A binder for this site has to satisfy two kinds of chemistry at once. The target, a winged helix-turn-helix transcriptional regulator from an Armatimonadota bacterium, offers small nonpolar patches among charged groups, amides and hydroxyls. Covering the patches releases water, but a polar group buried along with them needs a new partner. The binder is a nanobody, and its structures and binding outcomes here are all computed, not measured.

Target sequence: MNTETVERVASLFGALSNPTRILIVREIIKEPLNVTAVTERLQIGQSSASQHLAVLERVGLIKVTRSGTSRIYEVRGPRVAKMVDTAEEFCIVHGLRGVPDATEMPEDV

Starting nanobody: EVQLVESGGGVVQPGGSLRLSCVASRILSSDSLMAWYRQTPGNQRDWLATIVGDSLKFYADSVKGRFTVSRDNAKNTVYLQMNSLRPEDTALYYCRDNDRGYWGQGTLVTVSS

A model of the two together, with the target as the first chain:
């Protein structure tokens, strides 16, 4: 992996190093959303939602389509969902904190 | 209070077409995010299509090419044109005003031979 690719991957994970941004990505995986819908679903302020969306868009996890004054966000592609799902499964399987109900992971015996 | 009323559901043969309507009780913003969903018994609601304004449209892969969303702001109405219907399209169909979080009560579509 060359230096440029390493830096791009690091930026990608930097965008996902925030719990709010993970939750935003999960909502957008379900369907395209605008800023108003994100604020409603996450119960966060519009300025905060806009800033998080800009970070996610800058690294290429989500893309924006403009219609008048509206900005509609959708995930860049199916690999975004796969990436987040894999990270969640890793945390569950290996007992990392992120899902409090460990009784749903009967893997280790 | 905003109410959304879906209509146009019914029984249709496979390969057939239906047009669903969603009428809002108040004027929809021209840039409101209006969406269609469907639900089968025992399952969560699945997103199908979204329209923003009168021309920006998004579709779930399962319906792309068969369903078309549109709106008529003069009638305060959003439409879902459903073509090439299949038995798996049998569901209760909902519209939603995603800017305000309101749901309609749904209209039943049954596709059976």
């Amino acid at each position: 992996m060359n230096t440029e690719t390493v830096e791009r991957v690091a930026s990608l994970f930097g965008a996902l190093s925030n719990p709010t941004r993970i939750l935003i990505v999960r909502e957008i995986i379900k369907e395209p959303l605008n800023v108003t819908a994100v604020t409603e679903r996450l119960q966060i302020g519009q300025s905060s939602a806009s800033q998080h969306l800009a970070v996610l868009e800058r690294v290429g996890l989500i893309k924006v389509t403009r219609s008048g004054t509206s900005r509609i966000y959708e995930v860049r592609g199916p690999r975004v969902a796969k990436m987040v799902d894999t990270a969640e499964e890793f945390c569950i399987v290996h007992g990392l904190r992120g899902v409090p109900d460990a009784t749903e992971m009967p893997e280790d015996v | 209070e905003v109410q959304l009323v879906e209509s146009g559901g019914g029984v249709v043969q496979p390969g057939g077409s239906l047009r669903l309507s969603c009428v809002a009780s108040r004027i929809l913003s021209s840039d409101s995010l209006m969406a269609w969903y469907r639900q089968t018994p025992g399952n969560q609601r699945d997103w199908l299509a979204t329209i923003v304004g009168d021309s920006l449209k998004f579709y779930a892969d399962s319906v792309k090419g068969r369903f078309t969303v549109s709106r008529d702001n003069a009638k305060n109405t959003v439409y879902l044109q459903m073509n090439s219907l299949r038995p798996e399209d049998t569901a209760l169909y909902y519209c939603r005003d995603n800017d305000r979080g309101y749901w309609g009560q749904g209209t039943l579509v049954t596709v059976s031979s």

Each chain is numbered sequentially, without an antibody numbering scheme. In the starting model, the nanobody's framework residues Tyr37 and Trp47 lie against target Glu31, to which Tyr37 donates a hydrogen bond, and Trp47 also covers target Pro32. The three binding loops, CDR1, CDR2 and CDR3, supply the other contacts. Each mutant is built on the incumbent, the best design up to that point, and compared with it.

The N98S mutant is predicted to bind far less strongly than the incumbent. Asn98, in CDR3, forms a hydrogen bond with target Glu31, whereas with serine the nanobody has no reliable placement on the target. Serine can also donate a hydrogen bond, but it is shorter and probably cannot reach the carboxylate.

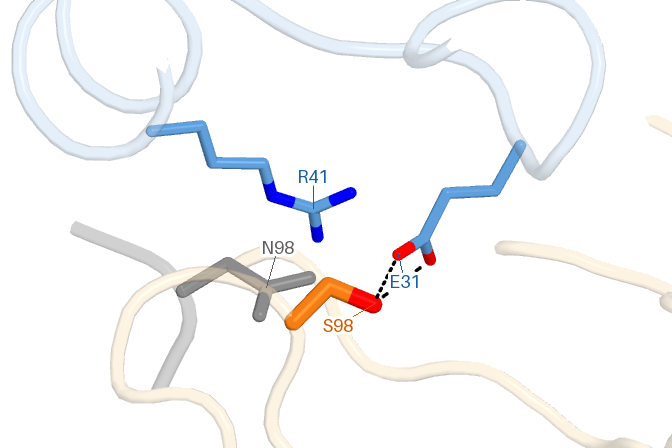
N98S beside target Glu31 and Arg41, with the old side chain in gray, the new one in orange and target residues in blue. In every panel, a dashed line is a polar contact in that particular model; only those that persist from model to model count as bonds in the text.

Once F58L and G101Y are introduced, the predicted interaction weakens sharply. Phe58, in CDR2, rests on target Pro32, Ile72 and Glu74, while Gly101, in CDR3, only grazes target Glu40. The mutant's binding geometry is uncertain. Leucine may cover less of the patch than a flat ring does, or tyrosine may crowd the space that glycine leaves open; the two effects cannot be separated.

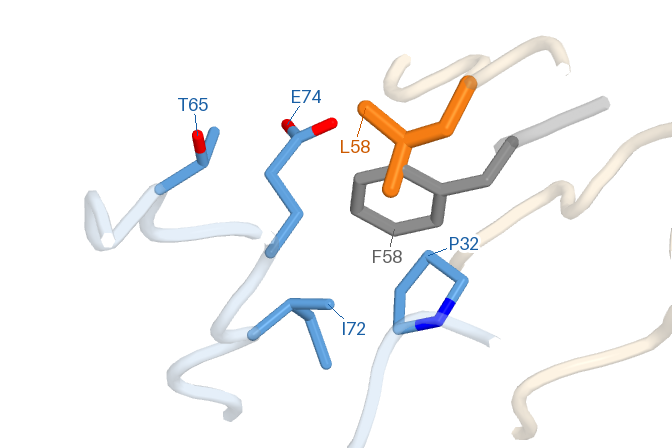
F58L with target Pro32, Thr65, Ile72 and Glu74.

L33D pushes predicted binding steeply downward. The nanobody's Leu33, in CDR1, sits against the target's own Leu33 and its neighbor Asn34, and the aspartate mutant finds no convincing fit. A carboxylate pressed against a hydrocarbon side chain would give up water for little return, which plausibly accounts for the loss.

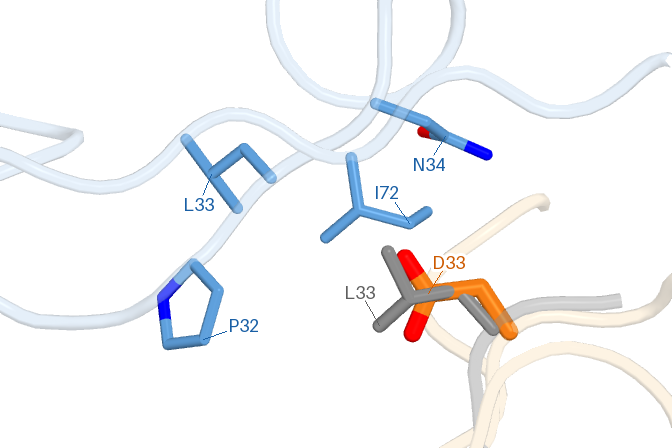
L33D, laid onto the earlier design's pose, with target Pro32, Leu33, Asn34 and Ile72.

With D54E and N98S together, the nanobody is expected to bind far less strongly. Asp54, in CDR2, has no persistent partner on the target, while Asn98 bonds to target Glu31. The mutant cannot be placed with confidence. Since N98S alone causes a large loss, this result says little about glutamate at position 54.

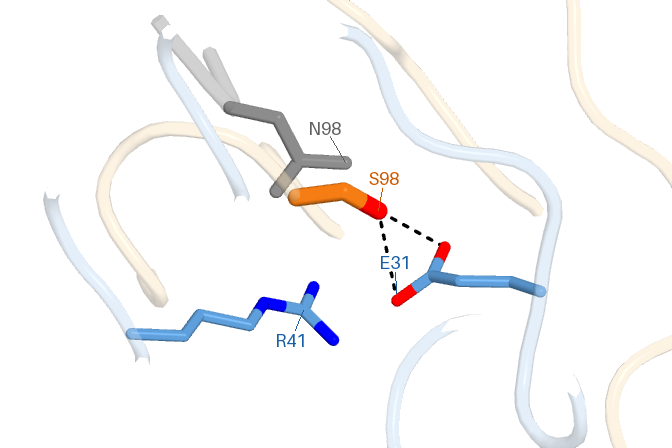
The N98S substitution of this double mutant, near target Glu31 and Arg41.

When N98Q is introduced, the modeled interaction weakens greatly. Glutamine retains the amide with which Asn98 bonds to target Glu31 but carries it one methylene farther out, and no dependable complex results. With a shorter and a longer polar side chain both faring badly, the position appears to need the particular reach of asparagine.

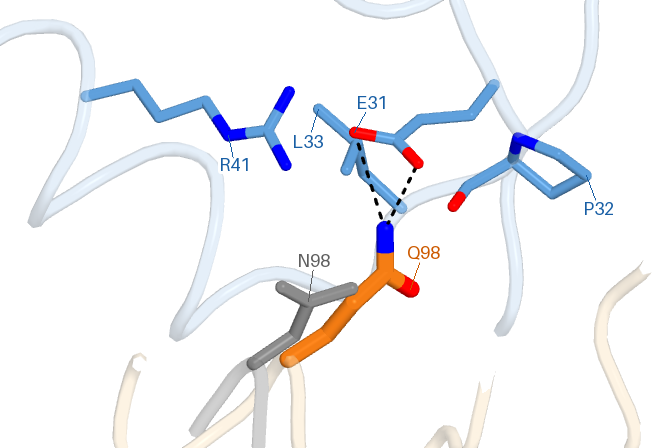
N98Q with target Glu31, Pro32, Leu33 and Arg41.

D54N leaves predicted binding about where it was. Neither aspartate nor asparagine at this CDR2 position makes a lasting contact with the target, so the charge probably matters little in this design. With no gain, the incumbent keeps Asp54.

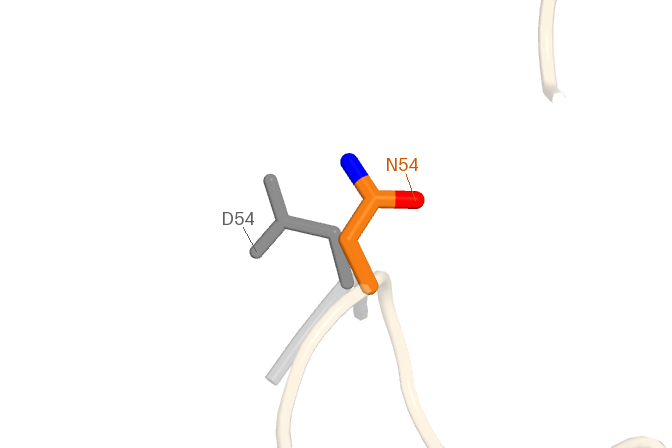
D54N, with no target residue close enough to be drawn.

The D31N mutant is computed to bind much less strongly than the incumbent. The nanobody's Asp31, in CDR1, is hydrogen-bonded to Thr69 in a target loop, and the asparagine version has no well-defined position on the target. The two side chains are nearly the same size, which points to the charge: a carboxylate is generally a stronger acceptor for a hydroxyl than an amide is.

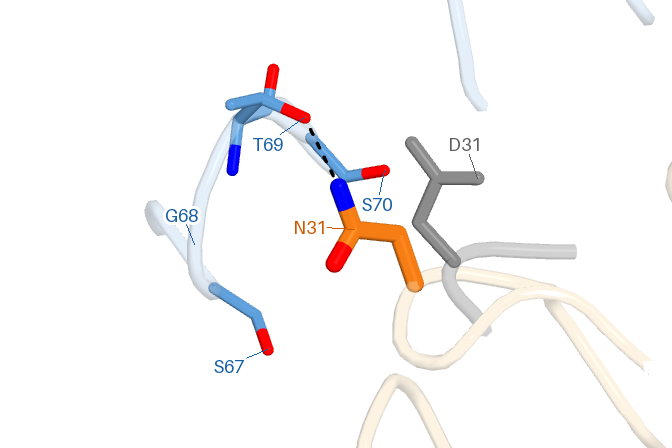
D31N beside target Ser67, Gly68, Thr69 and Ser70.

Once F58G is made, the predicted interaction falls away sharply. Glycine removes the whole side chain that covers target Pro32, Ile72 and Glu74, and the model no longer settles on a complex. This substitution stands alone, so it ties the loss to position 58. The missing nonpolar surface is the likely cause, although a more flexible backbone may contribute.

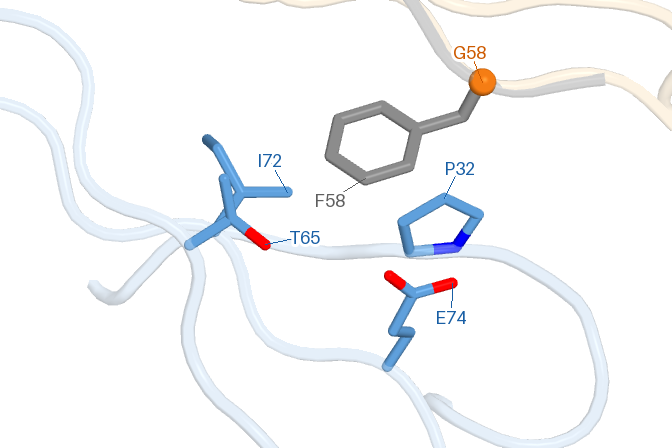
F58G, laid onto the earlier design's pose, with target Pro32, Thr65, Ile72 and Glu74.

L33Y with L56V pushes predicted binding downward. The nanobody's Leu33 touches target Leu33 and Asn34, and its Leu56, in CDR2, lies against target Thr65 and Ser67. The mutant's placement is doubtful. Tyrosine may be too bulky for the first spot or valine too short for the second, and either could be responsible.

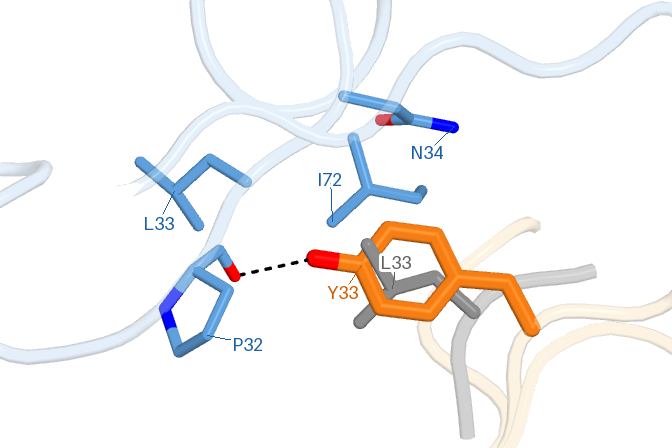
L33Y with target Pro32, Leu33, Asn34 and Ile72.

For the L56F mutant, predicted binding is far weaker than the incumbent's. Leu56 fits against Thr65 and Ser67 on a target strand, but phenylalanine yields no trustworthy arrangement. Both residues are nonpolar, so shape is the likelier issue: a broad, rigid ring may not settle where a branched chain does.

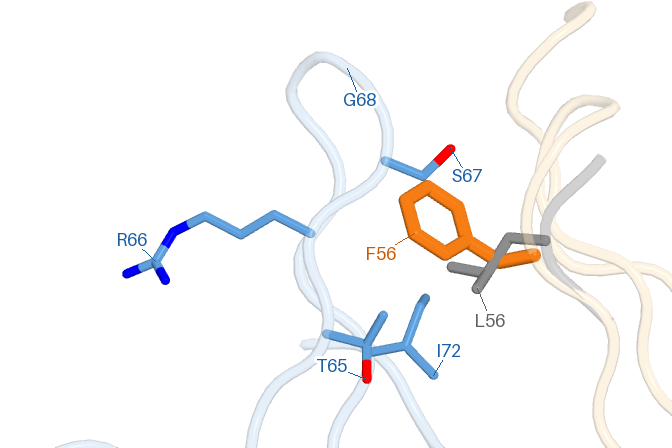
L56F, laid onto the earlier design's pose, with target Thr65, Arg66, Ser67, Gly68 and Ile72.

With R96N in place, the modeled interaction weakens greatly. Arg96, at the base of CDR3, lies near target Arg41, and removing one of two neighboring positive charges might seem helpful. Yet the mutant has no secure position on the target. The contacts do not explain this; perhaps Arg96 supports the conformation of its own loop.

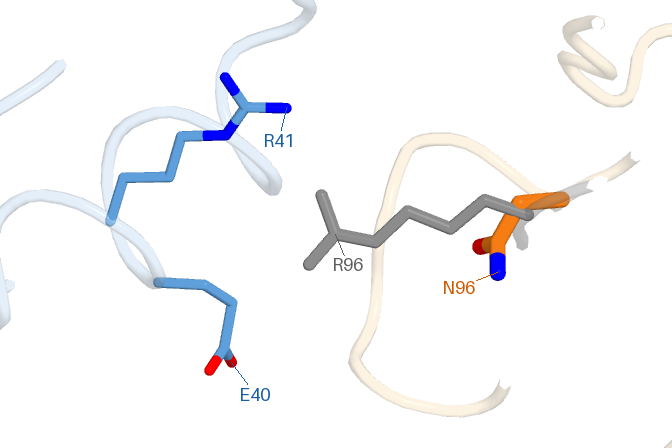
R96N near target Glu40 and Arg41.

D31R drives predicted binding far downward. Arginine replaces the compact acceptor that bonds to target Thr69 with a long, positively charged donor, and the complex becomes ill-defined. Together with D31N, this suggests that the incumbent depends on a short, acidic side chain here.

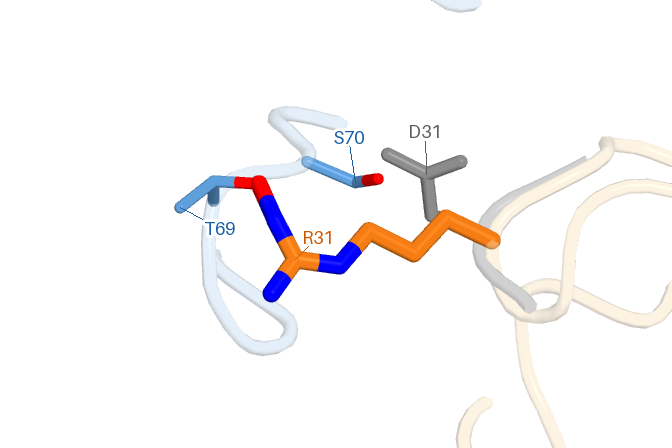
D31R with target Thr69 and Ser70.

The L56N mutant is expected to bind much less strongly than the incumbent. Asparagine resembles leucine in outline, and target Thr65 and Ser67 offer hydroxyls, but no credible complex emerges. Leu56 probably serves as a nonpolar cover for those residues. Read alongside L56F, the result implies that both shape and hydrophobicity matter.

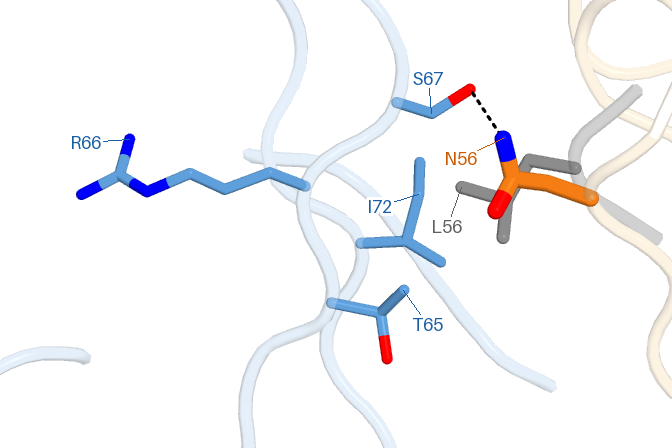
L56N with target Thr65, Arg66, Ser67 and Ile72.

Once L33R and R100L are introduced, the predicted interaction weakens sharply. The nanobody's Leu33 meets target Leu33 and Asn34, whereas Arg100, in CDR3, has no regular target contact. The mutant's orientation is unresolved. A charge against the target's leucine would be consistent with the L33D result, but an effect of R100L on CDR3 cannot be excluded.

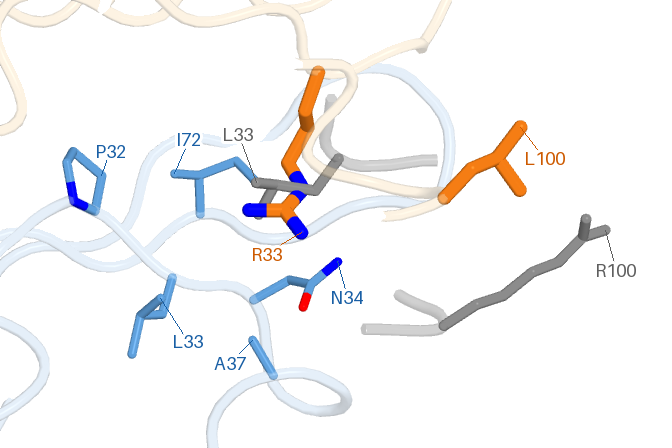
The L33R and R100L mutant, with target Pro32, Leu33, Asn34, Ala37 and Ile72.

D99N pushes predicted binding upward. Asp99, in CDR3, forms a hydrogen bond with target Asn34; asparagine keeps that bond and also settles against Thr36 on a target helix. A neutral amide is easier to withdraw from water than a carboxylate, which may allow the closer approach. This mutant becomes the incumbent, and Asn99 is carried forward.

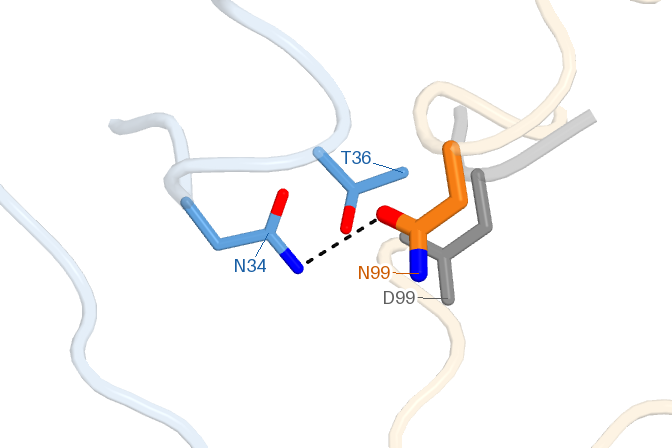
D99N with target Asn34 and Thr36.

The mutant that adds S32N and V52S is predicted to bind far more strongly than the incumbent. Position 32, in CDR1, has no sustained target contact before or after. In CDR2, Val52 touches target Ile72, and serine preserves that contact while adding a hydrogen bond to target Ser70. Unchanged residues gain as well: the backbone of the nanobody's Asp31 bonds to target Asn34, and Asp54 now lies against target Ser67 and bonds to the backbone of Thr69. The small hydroxyl side chain may let CDR2 draw closer to the target loop, but Asn32 could also reshape CDR1, so neither substitution earns the credit alone. Both pass into the new incumbent.

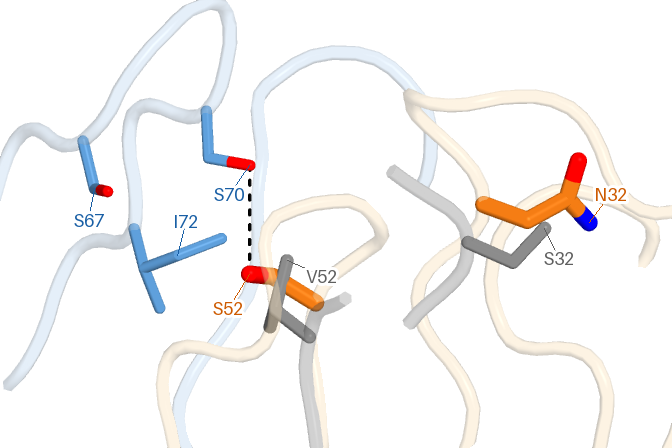
V52S and S32N, with target Ser67, Ser70 and Ile72.

When F58A and N99D are introduced, the modeled interaction weakens greatly. Alanine removes the ring that covers target Pro32, Ile72 and Glu74, and aspartate restores a charge where Asn99 meets target Asn34 and Thr36. The mutant has no reliable binding geometry. Given the earlier results with F58G and D99N, both substitutions probably contribute, though their shares are unknown. The incumbent stays.

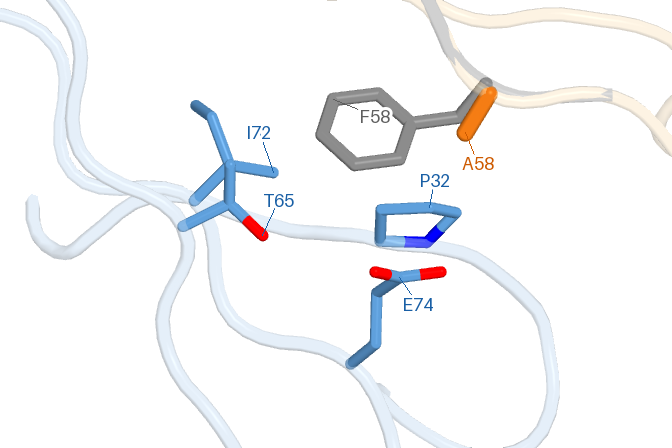
F58A, laid onto the earlier design's pose, with target Pro32, Thr65, Ile72 and Glu74.

The best design overall carries S32N, V52S and D99N. It is predicted to bind far more strongly than the starting nanobody, and its interface is modeled with confidence.

Final nanobody: EVQLVESGGGVVQPGGSLRLSCVASRILSSDNLMAWYRQTPGNQRDWLATISGDSLKFYADSVKGRFTVSRDNAKNTVYLQMNSLRPEDTALYYCRDNNRGYWGQGTLVTVSS

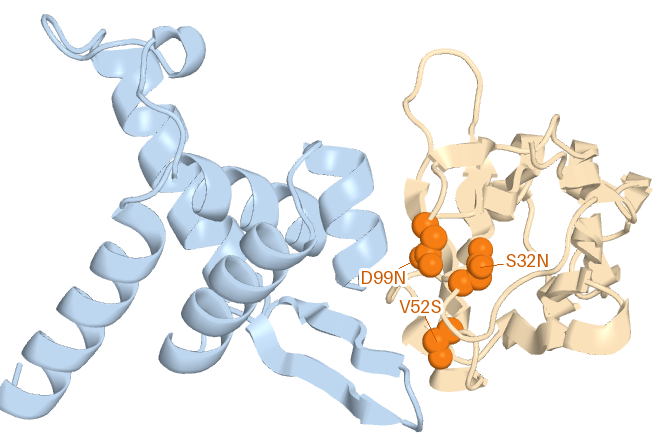
The whole final complex, with the target in pale blue, the nanobody in pale orange and the side chains that differ from the start as orange spheres.

For this target, the predictions favor closely fitted nonpolar side chains bordered by short polar ones. The nonpolar contacts come from the nanobody's Phe58 over target Pro32 and Ile72, its Leu33 against target Leu33 and Asn34, and its Leu56 against target Thr65 and Ser67. Framework Tyr37 and Trp47 complete the cover around target Glu31 and Pro32, though neither is tested by substitution.

In CDR3, the predictions favor asparagine at position 98, which in the final model bonds to both target Glu31 and Arg41, and a neutral amide at 99 beside target Asn34 and Thr36. In CDR2, they favor Ser52, tested only with Asn32, facing target Ser70. Asp54 then forms hydrogen bonds to the backbone and side chains of target Thr69 and Ser70, so its earlier tolerance of asparagine may no longer hold. Aspartate is also preferred at the nanobody's position 31, although its final contact runs through the backbone to target Asn34.

The models argue against removing the ring at position 58, placing a charge at 33, making 56 aromatic or polar, and shortening or lengthening 98. They also favor keeping Arg96 despite its closeness to target Arg41, since an apparent repulsion is not enough to show that a residue is dispensable.